# Antibody loops on an acidic, cysteine-rich surface: side-chain chemistry at a bacterial 4Fe-4S dicluster domain-containing protein

## The chemical problem of the site

The target is a 4Fe-4S dicluster domain-containing protein from Bacteria, a small fold whose cysteines typically hold iron-sulfur clusters. The surface considered here sets a mixed problem. Carboxylates crowd one side and invite positive charge and hydrogen bonds, while prolines, isoleucines and a leucine offer small greasy patches that reward close packing. A binder has to serve both without burying charge it cannot satisfy.

Target sequence: MLVIYPKWCKACGICYDLCPQGTLDSDDEGKVYIKYPETCTGCRICELHCPDFAILVTGEPRKAPKAPDK

The binder is an antibody Fv, with a heavy chain (HC) and a light chain (LC) that each present three variable loops, CDR-H1 to H3 and CDR-L1 to L3.

Starting binder: VH: QVQLVQSGAEVKKPGSSVKVSCKASGGTSRFSRDSWVRQAPGQGLEWMGWIFPAAGMDNYAQKFQGRVIITADESSNTAYMELNSLKSEDTAVYYCAKISVIPAYDSSRYYAKWEAIWGQGTMVTVSS VL: DIVLTQTPLSLPVSLGDQASISCRSSQSSRDGYRTYYLHWYLQKPGQSPKLLIYKVSNRASGVPDRFSGSGSGTDFTLKISRVEAEDLGVYFCSQGRPFQPITFGAGTKLELK

A model of the two together, with the target as the first chain:
Amino acid sequence: MLVIYPKWCKACGICYDLCPQGTLDSDDEGKVYIKYPETCTGCRICELHCPDFAILVTGEPRKAPKAPDK
Amino acid sequence: QVQLVQSGAEVKKPGSSVKVSCKASGGTSRFSRDSWVRQAPGQGLEWMGWIFPAAGMDNYAQKFQGRVIITADESSNTAYMELNSLKSEDTAVYYCAKISVIPAYDSSRYYAKWEAIWGQGTMVTVSS
Amino acid sequence: DIVLTQTPLSLPVSLGDQASISCRSSQSSRDGYRTYYLHWYLQKPGQSPKLLIYKVSNRASGVPDRFSGSGSGTDFTLKISRVEAEDLGVYFCSQGRPFQPITFGAGTKLELK
């Protein structure tokens, strides 16, 4: 599960540029929002790289939601 | 700062395999994708695949699916691309590239700085 | 499968000219997201490609401000305000969304008249 603290977000773009699942996007101010919450695997890449601590990953990691095409 | 040094040129026979190495020096970003791109003589760039080791993910171009294997050894900062069942059409320069998104600070704000570092290229010639 | 079409394929110039290179995508490069992941590379003769512009308009480190990128939707442009000898080579546009395959245009050769 992803939790966003918009008041802390400074619109740096690091998290949505790094997300390998396409879970995150920018709003019209450039701040992060959760576009597709169901694609999140809980990898914590976004949390680990947010310089403003505006995004947290809670709960246990999920396996990939479907067997994707390769 | 970071340099990618690739293994040397190779001459191969059809049906054989080649494994090209790509060693990063001067430290590496944990946020990088290891991409492989080739360029046949006089032609454009053709993406082969990438891996993103931090997320345990990969993606391969459909043309190379089943023939290419991209791996990384984080302890030695070295990525590898192995291409099997070589044909004369596989004669090309093979490049590794690390594409990174790096937290950067400028004018009192953080931003996502993209960097792309390319190796010098490895010529692979496939001939009988 | 996104196709990137570059025009022109060859662009003869004199030093000091303004140059403009187009990249047209077969479908929107943002794919329903607000961020466009359209990039520009330069490959000088005998060298590896180097990143010039990322995400439409952001200059990579060390890239002079005579280079600028613009565009939206399916149409993107790289401009060079005053061509210098070091700018000669082949320019590639590229689309690379974080979770998708990478695509390259066929290239535009910037060369002296």

Residues are numbered sequentially along each chain. Binder residues always carry HC or LC; residues without a chain label belong to the target. At the start, Asp17 lies at the centre, touched by HC Trp114, LC Tyr37 and LC Lys55. HC Phe52 and LC Phe99 cover Pro20, and CDR-L1 runs along the acidic strand from Leu24 to Asp27.

Both the structures and the effects of substitution come from a structure prediction model; they are computed, not measured, and may not reflect real binding. Each variant is compared with the baseline, the best design up to that point.

## CDR-L1 and CDR-L3 along the acidic strand

The first variant carries LC Tyr33Asn in CDR-L1. The tyrosine's side chain hydrogen-bonds to the backbone of Gly22 and packs on Gly22, Asp25, Lys35 and Tyr36. Predicted affinity is essentially unchanged, and the baseline stays. Asparagine only grazes Asp25, so the tyrosine's many contacts probably contribute little net binding.

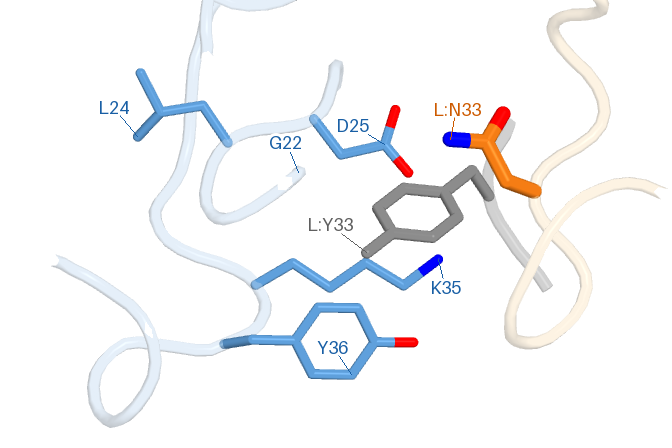
Close-up of LC Tyr33Asn, with the old side chain in gray, the new one in orange and target residues Gly22, Leu24, Asp25, Lys35 and Tyr36 in blue. The close-ups each come from a single predicted structure, whose polar contacts are dashed; some don't hold up in repeat predictions, and the text doesn't count them.

The next variant combines HC Arg109Thr in CDR-H3 with LC Arg34Tyr and LC Tyr37Met in CDR-L1. HC Arg109 lies lightly against Ala11; LC Arg34 bonds through its backbone to Asp25 and packs on Asp27 and Asp28; LC Tyr37 hydrogen-bonds to Asp17 and packs on it. This variant is expected to be a far weaker binder and is set aside. The binder shifts on the target, HC Thr109 loses steady contact, and LC Tyr34 and LC Met37 make only slight contact with Lys66 and Asp17. Loss of positive charge and of a hydroxyl beside carboxylates may contribute, but the three effects cannot be separated.

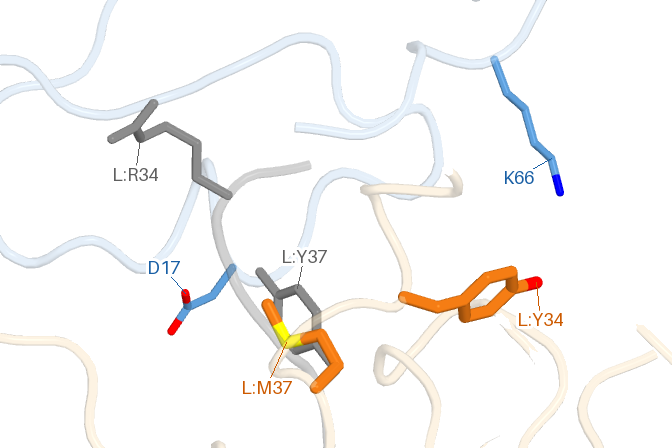
Close-up of LC Arg34Tyr and LC Tyr37Met, the old binder laid onto the new pose, with target residues Asp17 and Lys66.

LC Phe99Val then stands alone in CDR-L3, where the phenylalanine packs on Pro20, Gln21 and Gly22. The variant underperforms the baseline in silico, which is retained. Valine keeps only Pro20, and LC Pro98 also leaves Asp17. Reduced cover of the loop is a plausible cause, though the neighbouring changes leave it uncertain.

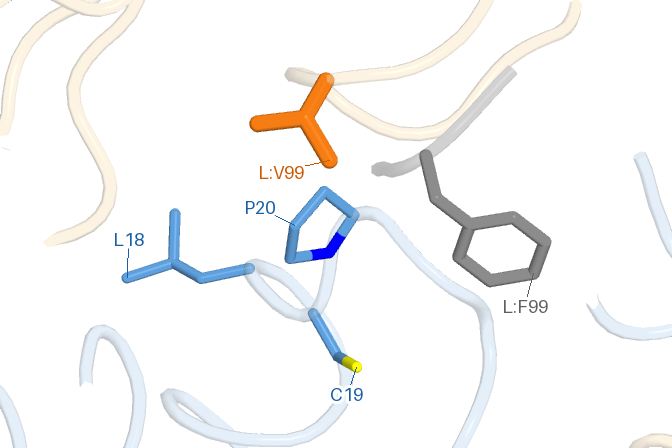
Close-up of LC Phe99Val, the old binder laid onto the new pose, with target residues Leu18, Cys19 and Pro20.

Another variant joins HC Arg33Gly in CDR-H1, LC Tyr33Trp and LC Phe99Ile. HC Arg33 brushes the stretch from Asp17 to Pro20; the two light-chain residues make the contacts already described. Predicted binding is weaker, and the baseline does not move. HC Gly33 touches nothing steadily, LC Trp33 loses the hydrogen bond to Gly22, and LC Ile99 turns to Leu18, Pro20 and Ile45. The pose shifts, and HC Phe52 and HC Ala55 both leave Pro20. That lost packing may matter, but no single substitution can be blamed.

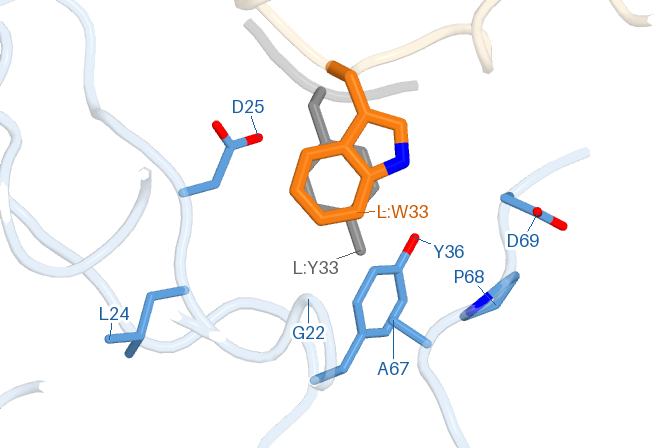
Close-up of LC Tyr33Trp with target residues Gly22, Leu24, Asp25, Tyr36, Ala67, Pro68 and Asp69.

LC Tyr33Arg comes together with LC Pro98Lys in CDR-L3, where the proline packs on Asp17. The pair performs on a par with the baseline, which stands. LC Arg33 merely skims Asp25 and Ser26, while the side chain of LC Lys98 hydrogen-bonds to the backbone of Tyr16. New polar contacts seem to offset those given up.

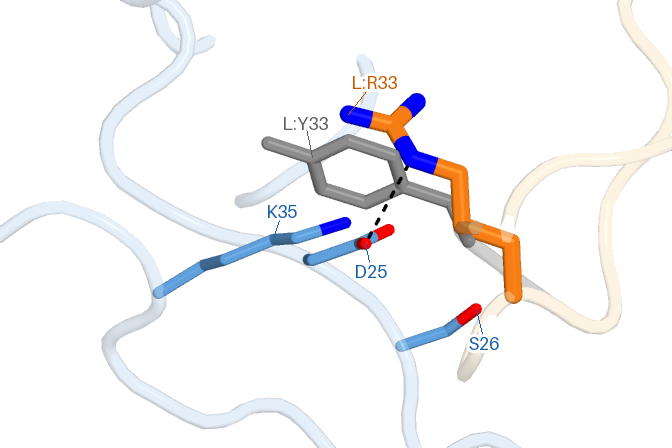
Close-up of LC Tyr33Arg, the old binder laid onto the new pose, with target residues Asp25, Ser26 and Lys35.

## The CDR-H3 loop and the Asp17 pocket

HC Tyr110Pro changes a CDR-H3 residue that packs on Pro51. Predicted affinity neither rises nor falls appreciably, so the baseline is kept. Proline packs on Lys10 and Cys12 instead, which suggests that one modest contact area replaces another.

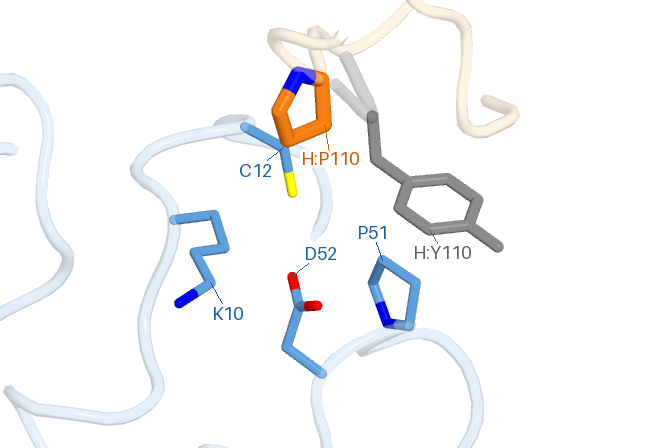
Close-up of HC Tyr110Pro with target residues Lys10, Cys12, Pro51 and Asp52.

HC Arg109Trp isolates the CDR-H3 arginine that lies lightly against Ala11. The variant is expected to be a much weaker binder and is not carried forward. Tryptophan makes no steady target contact, but so slight a loss at the interface does not explain so large an effect. The arginine may matter more to the loop than to the target.

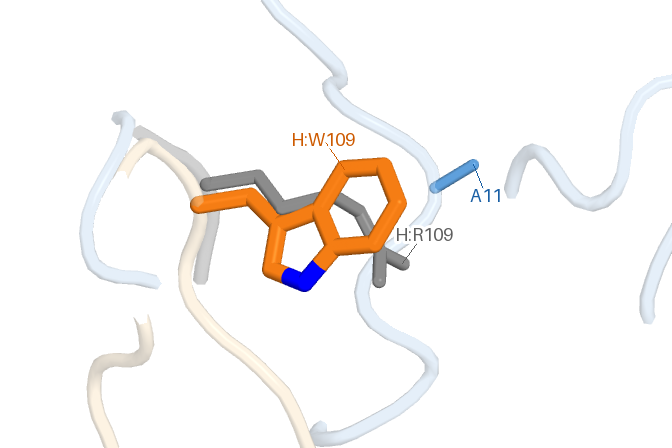
Close-up of HC Arg109Trp with target residue Ala11.

HC Trp114Asn replaces the CDR-H3 tryptophan that both hydrogen-bonds to Asp17 and packs on it. Predicted binding is far weaker, and the baseline remains. The model no longer places the variant reliably on the target, so no new contacts can be read. Asparagine is polar but lacks the broad aromatic surface, which is probably the critical loss.

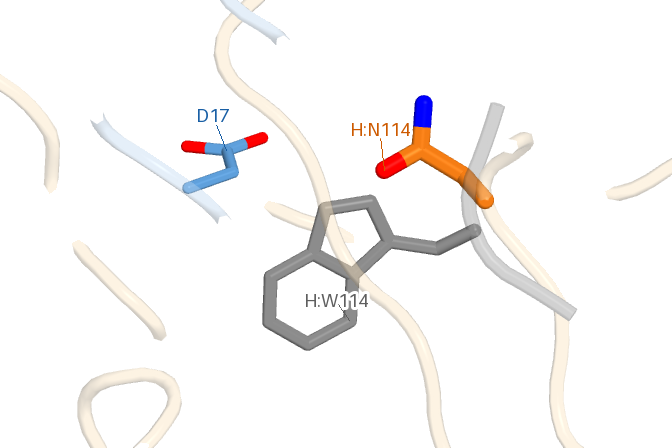
Close-up of HC Trp114Asn, the variant laid onto the earlier design's pose, with target residue Asp17.

HC Arg33Phe, LC Tyr37Trp and LC Pro98Lys next appear together, replacing a lightly touching arginine, a tyrosine bonded to Asp17 and a proline packed on Asp17. The combination underperforms in silico and is dropped. HC Phe33 just reaches Leu18 and Pro20. LC Trp37 still packs on Asp17 but without the hydrogen bond, while LC Lys98 bonds to the backbone of Asp17 and packs on Leu18. The missing tyrosine hydroxyl is a reasonable suspect, not an isolated cause.

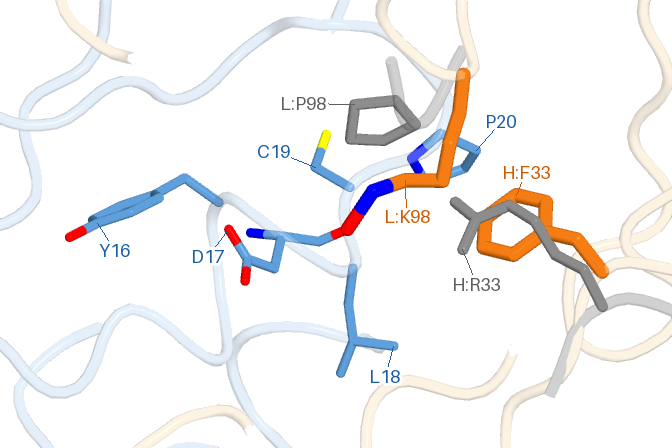
Close-up of LC Pro98Lys and HC Arg33Phe with target residues Tyr16, Asp17, Leu18, Cys19 and Pro20.

## The edges of the paratope: CDR-H1 and the light-chain loops

HC Phe31Tyr, in CDR-H1, is paired with LC Phe99Pro. HC Phe31 packs on His49; LC Phe99 covers Pro20, Gln21 and Gly22. This variant outperforms the baseline in silico and becomes the new baseline. HC Tyr31 packs on Ile45 as well as His49, and LC Pro99 keeps only Gln21. Nearby, LC Thr35 bonds to Asp25 through both backbone and side chain. The wider HC contact and these polar bonds may help, but the two substitutions are not separated.

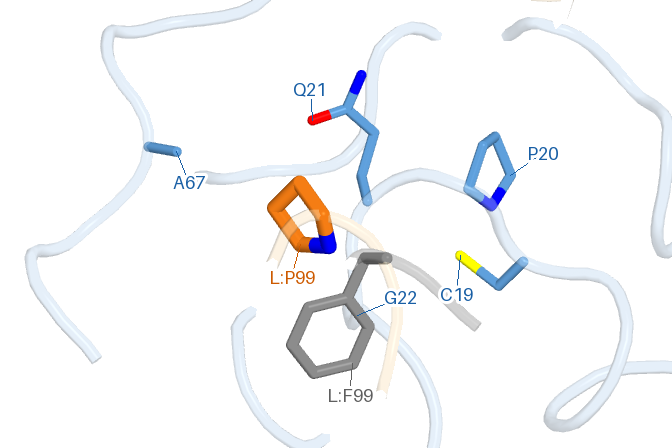
Close-up of LC Phe99Pro with target residues Cys19, Pro20, Gln21, Gly22 and Ala67.

On this background, LC Tyr33Arg, LC Leu38Phe and LC Pro99Phe are combined. LC Tyr33 has its original contacts, LC Leu38 has no steady one, and LC Pro99 packs on Gln21. Predicted affinity is about level, and the baseline stays. LC Arg33 now forms a salt bridge with Asp25 and hydrogen bonds to the backbone of Gly22 and Leu24; LC Phe38 remains out of contact, and LC Phe99 packs on Leu18, Cys19 and Pro20. The salt bridge brings no net gain, perhaps because both charges must give up water.

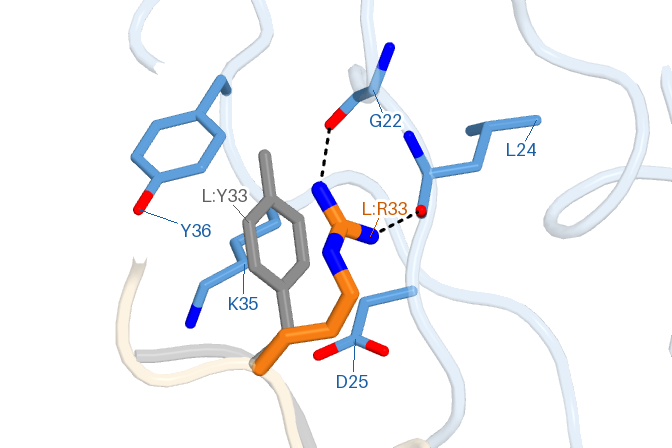
Close-up of LC Tyr33Arg with target residues Gly22, Leu24, Asp25, Lys35 and Tyr36.

HC Tyr111Phe removes only a hydroxyl from a CDR-H3 residue that lightly touches Cys12 and Ile14. The variant matches the baseline in predicted binding, and the baseline is unaltered. Phenylalanine makes the same light contacts, so the hydroxyl appears dispensable.

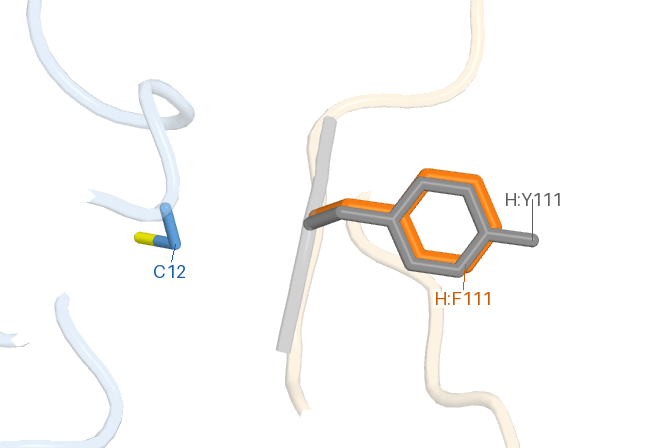
Close-up of HC Tyr111Phe with target residue Cys12.

LC Gly32Ser, LC Tyr33Asn and LC Pro101Lys form the next variant. LC Gly32 bonds through its backbone to Lys35, LC Tyr33 still reaches Gly22 to Tyr36, and LC Pro101 sits lightly by Lys70. Predicted binding is stronger, and the variant replaces the baseline. LC Asn33 pairs backbone to backbone with Ser26, LC Ser32 lightly touches Ser26 and Lys35, and LC Lys101 comes near Asp69. HC Met57 and HC Asp58 also gain contact with Lys66. Small polar residues plausibly suit the polar strand, but credit belongs to the set.

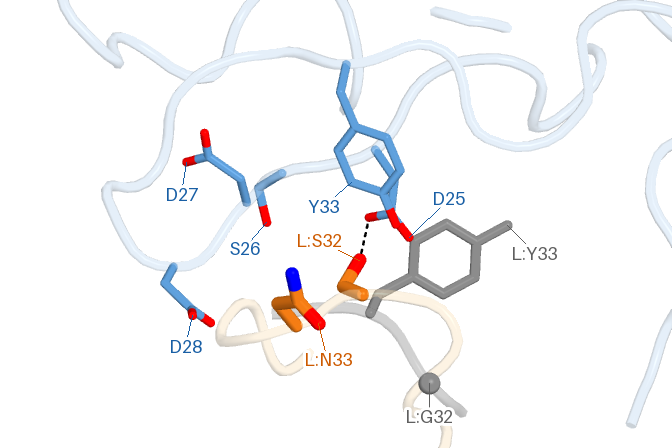
Close-up of LC Tyr33Asn and LC Gly32Ser, the old binder laid onto the new pose, with target residues Asp25, Ser26, Asp27, Asp28 and Tyr33.

## Charge and packing across both chains

HC Tyr110Ile, LC Asp31Arg and LC Pro99Arg come together. HC Tyr110 packs on Pro51; LC Asp31, in CDR-L1, packs on Lys35 but lies near the like-charged Asp25; LC Pro99 packs on Gln21, Lys66 and Ala67. The variant is expected to be a far weaker binder, and the baseline holds. HC Ile110 keeps Pro51, while LC Arg31 and LC Arg99 gain salt bridges with Asp25 and Asp69. Yet HC Pro103 loses Ile14 and His49. Matching charge evidently does not guarantee a gain, though the damage cannot be assigned to one substitution.

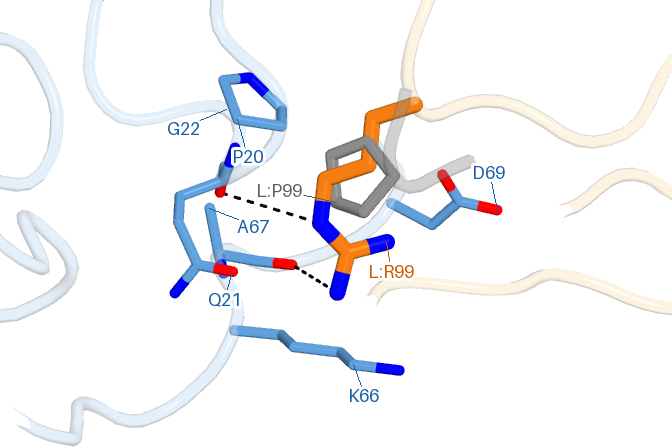
Close-up of LC Pro99Arg with target residues Pro20, Gln21, Gly22, Lys66, Ala67 and Asp69.

LC Arg30Leu and LC Thr35Val both alter CDR-L1. The arginine lies lightly by Lys35, and the threonine hydrogen-bonds to Ser26. Predicted affinity holds steady, as does the baseline. LC Leu30 has no steady contact, and LC Val35 packs on Tyr16, perhaps trading polar contact for nonpolar.

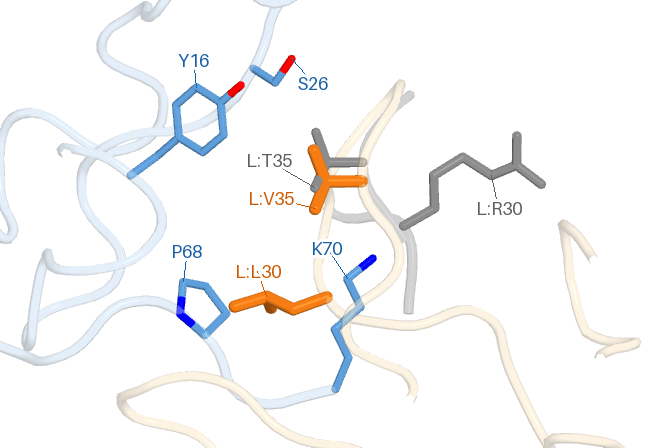
Close-up of LC Thr35Val and LC Arg30Leu with target residues Tyr16, Ser26, Pro68 and Lys70.

HC Met57Thr in CDR-H2 accompanies LC Asn33Tyr. The methionine packs on Pro20, Gln21 and Lys66; the asparagine pairs with Ser26. The variant is predicted to bind about as well as the baseline, which is kept. HC Thr57 only grazes Pro20 and Gln21, and LC Tyr33 finds no steady contact. Both sets of lost contacts therefore seem to carry little net weight.

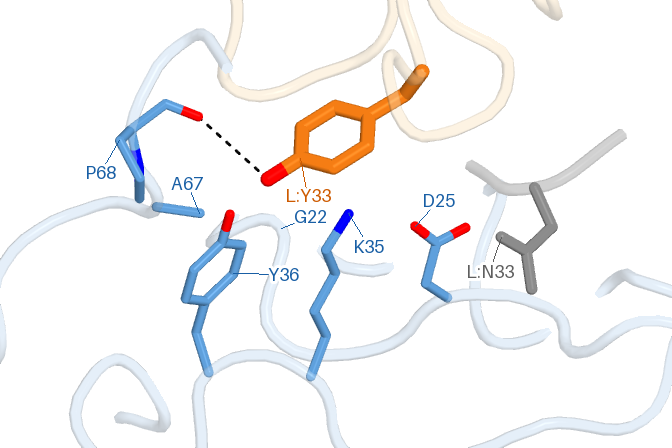
Close-up of LC Asn33Tyr, the old binder laid onto the new pose, with target residues Gly22, Asp25, Lys35, Tyr36, Ala67 and Pro68.

HC Pro103Leu changes a CDR-H3 proline that packs on Ile14 and His49. The variant is expected to be a stronger binder and becomes the baseline. Leucine keeps Ile14 and exchanges His49 for Pro51, while HC Val101 and HC Ala112 lose their packing on Asp17. A larger aliphatic side chain probably fits this nonpolar patch better.

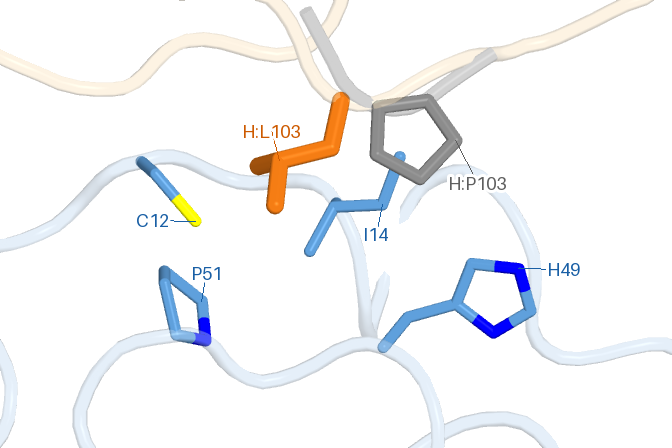
Close-up of HC Pro103Leu with target residues Cys12, Ile14, His49 and Pro51.

HC Met57Ser is joined by HC Ile102Ser in CDR-H3. The methionine packs on Pro20, Gln21 and Lys66, and the isoleucine lightly touches Ile14. Predicted binding is much the same, and the baseline is retained. HC Ser57 brushes Pro20 and HC Ser102 still brushes Ile14, which suggests that neither larger side chain is essential.

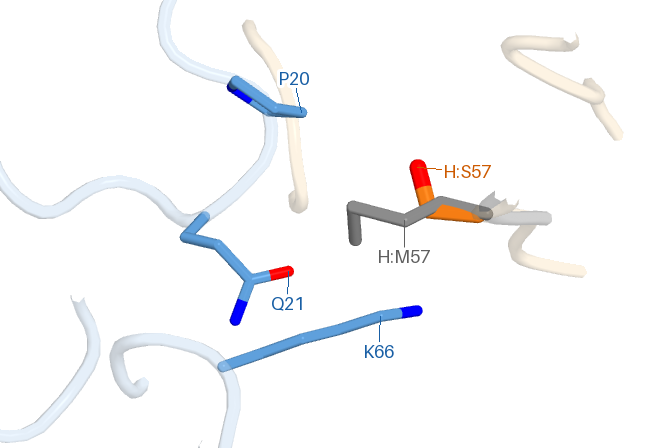
Close-up of HC Met57Ser with target residues Pro20, Gln21 and Lys66.

## The resulting interface and what the target favors

The best design is therefore the HC Pro103Leu variant. Relative to the start it carries HC Phe31Tyr and HC Pro103Leu, with LC Gly32Ser, LC Tyr33Asn, LC Phe99Pro and LC Pro101Lys, and its predicted binding is far stronger.

Final binder: VH: QVQLVQSGAEVKKPGSSVKVSCKASGGTSRYSRDSWVRQAPGQGLEWMGWIFPAAGMDNYAQKFQGRVIITADESSNTAYMELNSLKSEDTAVYYCAKISVILAYDSSRYYAKWEAIWGQGTMVTVSS VL: DIVLTQTPLSLPVSLGDQASISCRSSQSSRDSNRTYYLHWYLQKPGQSPKLLIYKVSNRASGVPDRFSGSGSGTDFTLKISRVEAEDLGVYFCSQGRPPQKITFGAGTKLELK

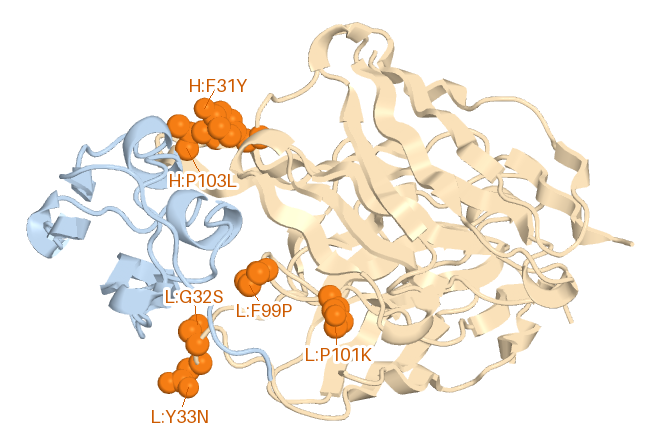
The whole final complex, with the target in pale blue, the binder in pale orange and the side chains that differ from the start as orange spheres.

The predictions favor a binder that anchors on Asp17. HC Trp114 is the clearest requirement: a broad aromatic that also hydrogen-bonds there. LC Tyr37 offers similar chemistry, and both variants that replace it are weaker, though always alongside other changes. HC Arg109 is also best left alone, even though its target contacts do not show why.

Around Ile14 and Pro51, the predictions favor an aliphatic side chain, with leucine better than proline at HC 103. At HC 31, a tyrosine against Ile45 and His49 belongs to a favorable pair. LC 99 is less simple: valine alone is weaker, proline appears in a stronger pair, and phenylalanine returns within a neutral set, so size alone is no guide.

Along the acidic strand, small polar residues at LC 32 and 33 accompany a gain, but LC 33 tolerates asparagine, arginine and tyrosine in different settings. HC 57 and HC 111 are similarly forgiving. What to avoid is losing the aromatic grip on Asp17, or adding arginines merely because carboxylates are near: new salt bridges here accompany no predicted gain, and in one combination a large loss.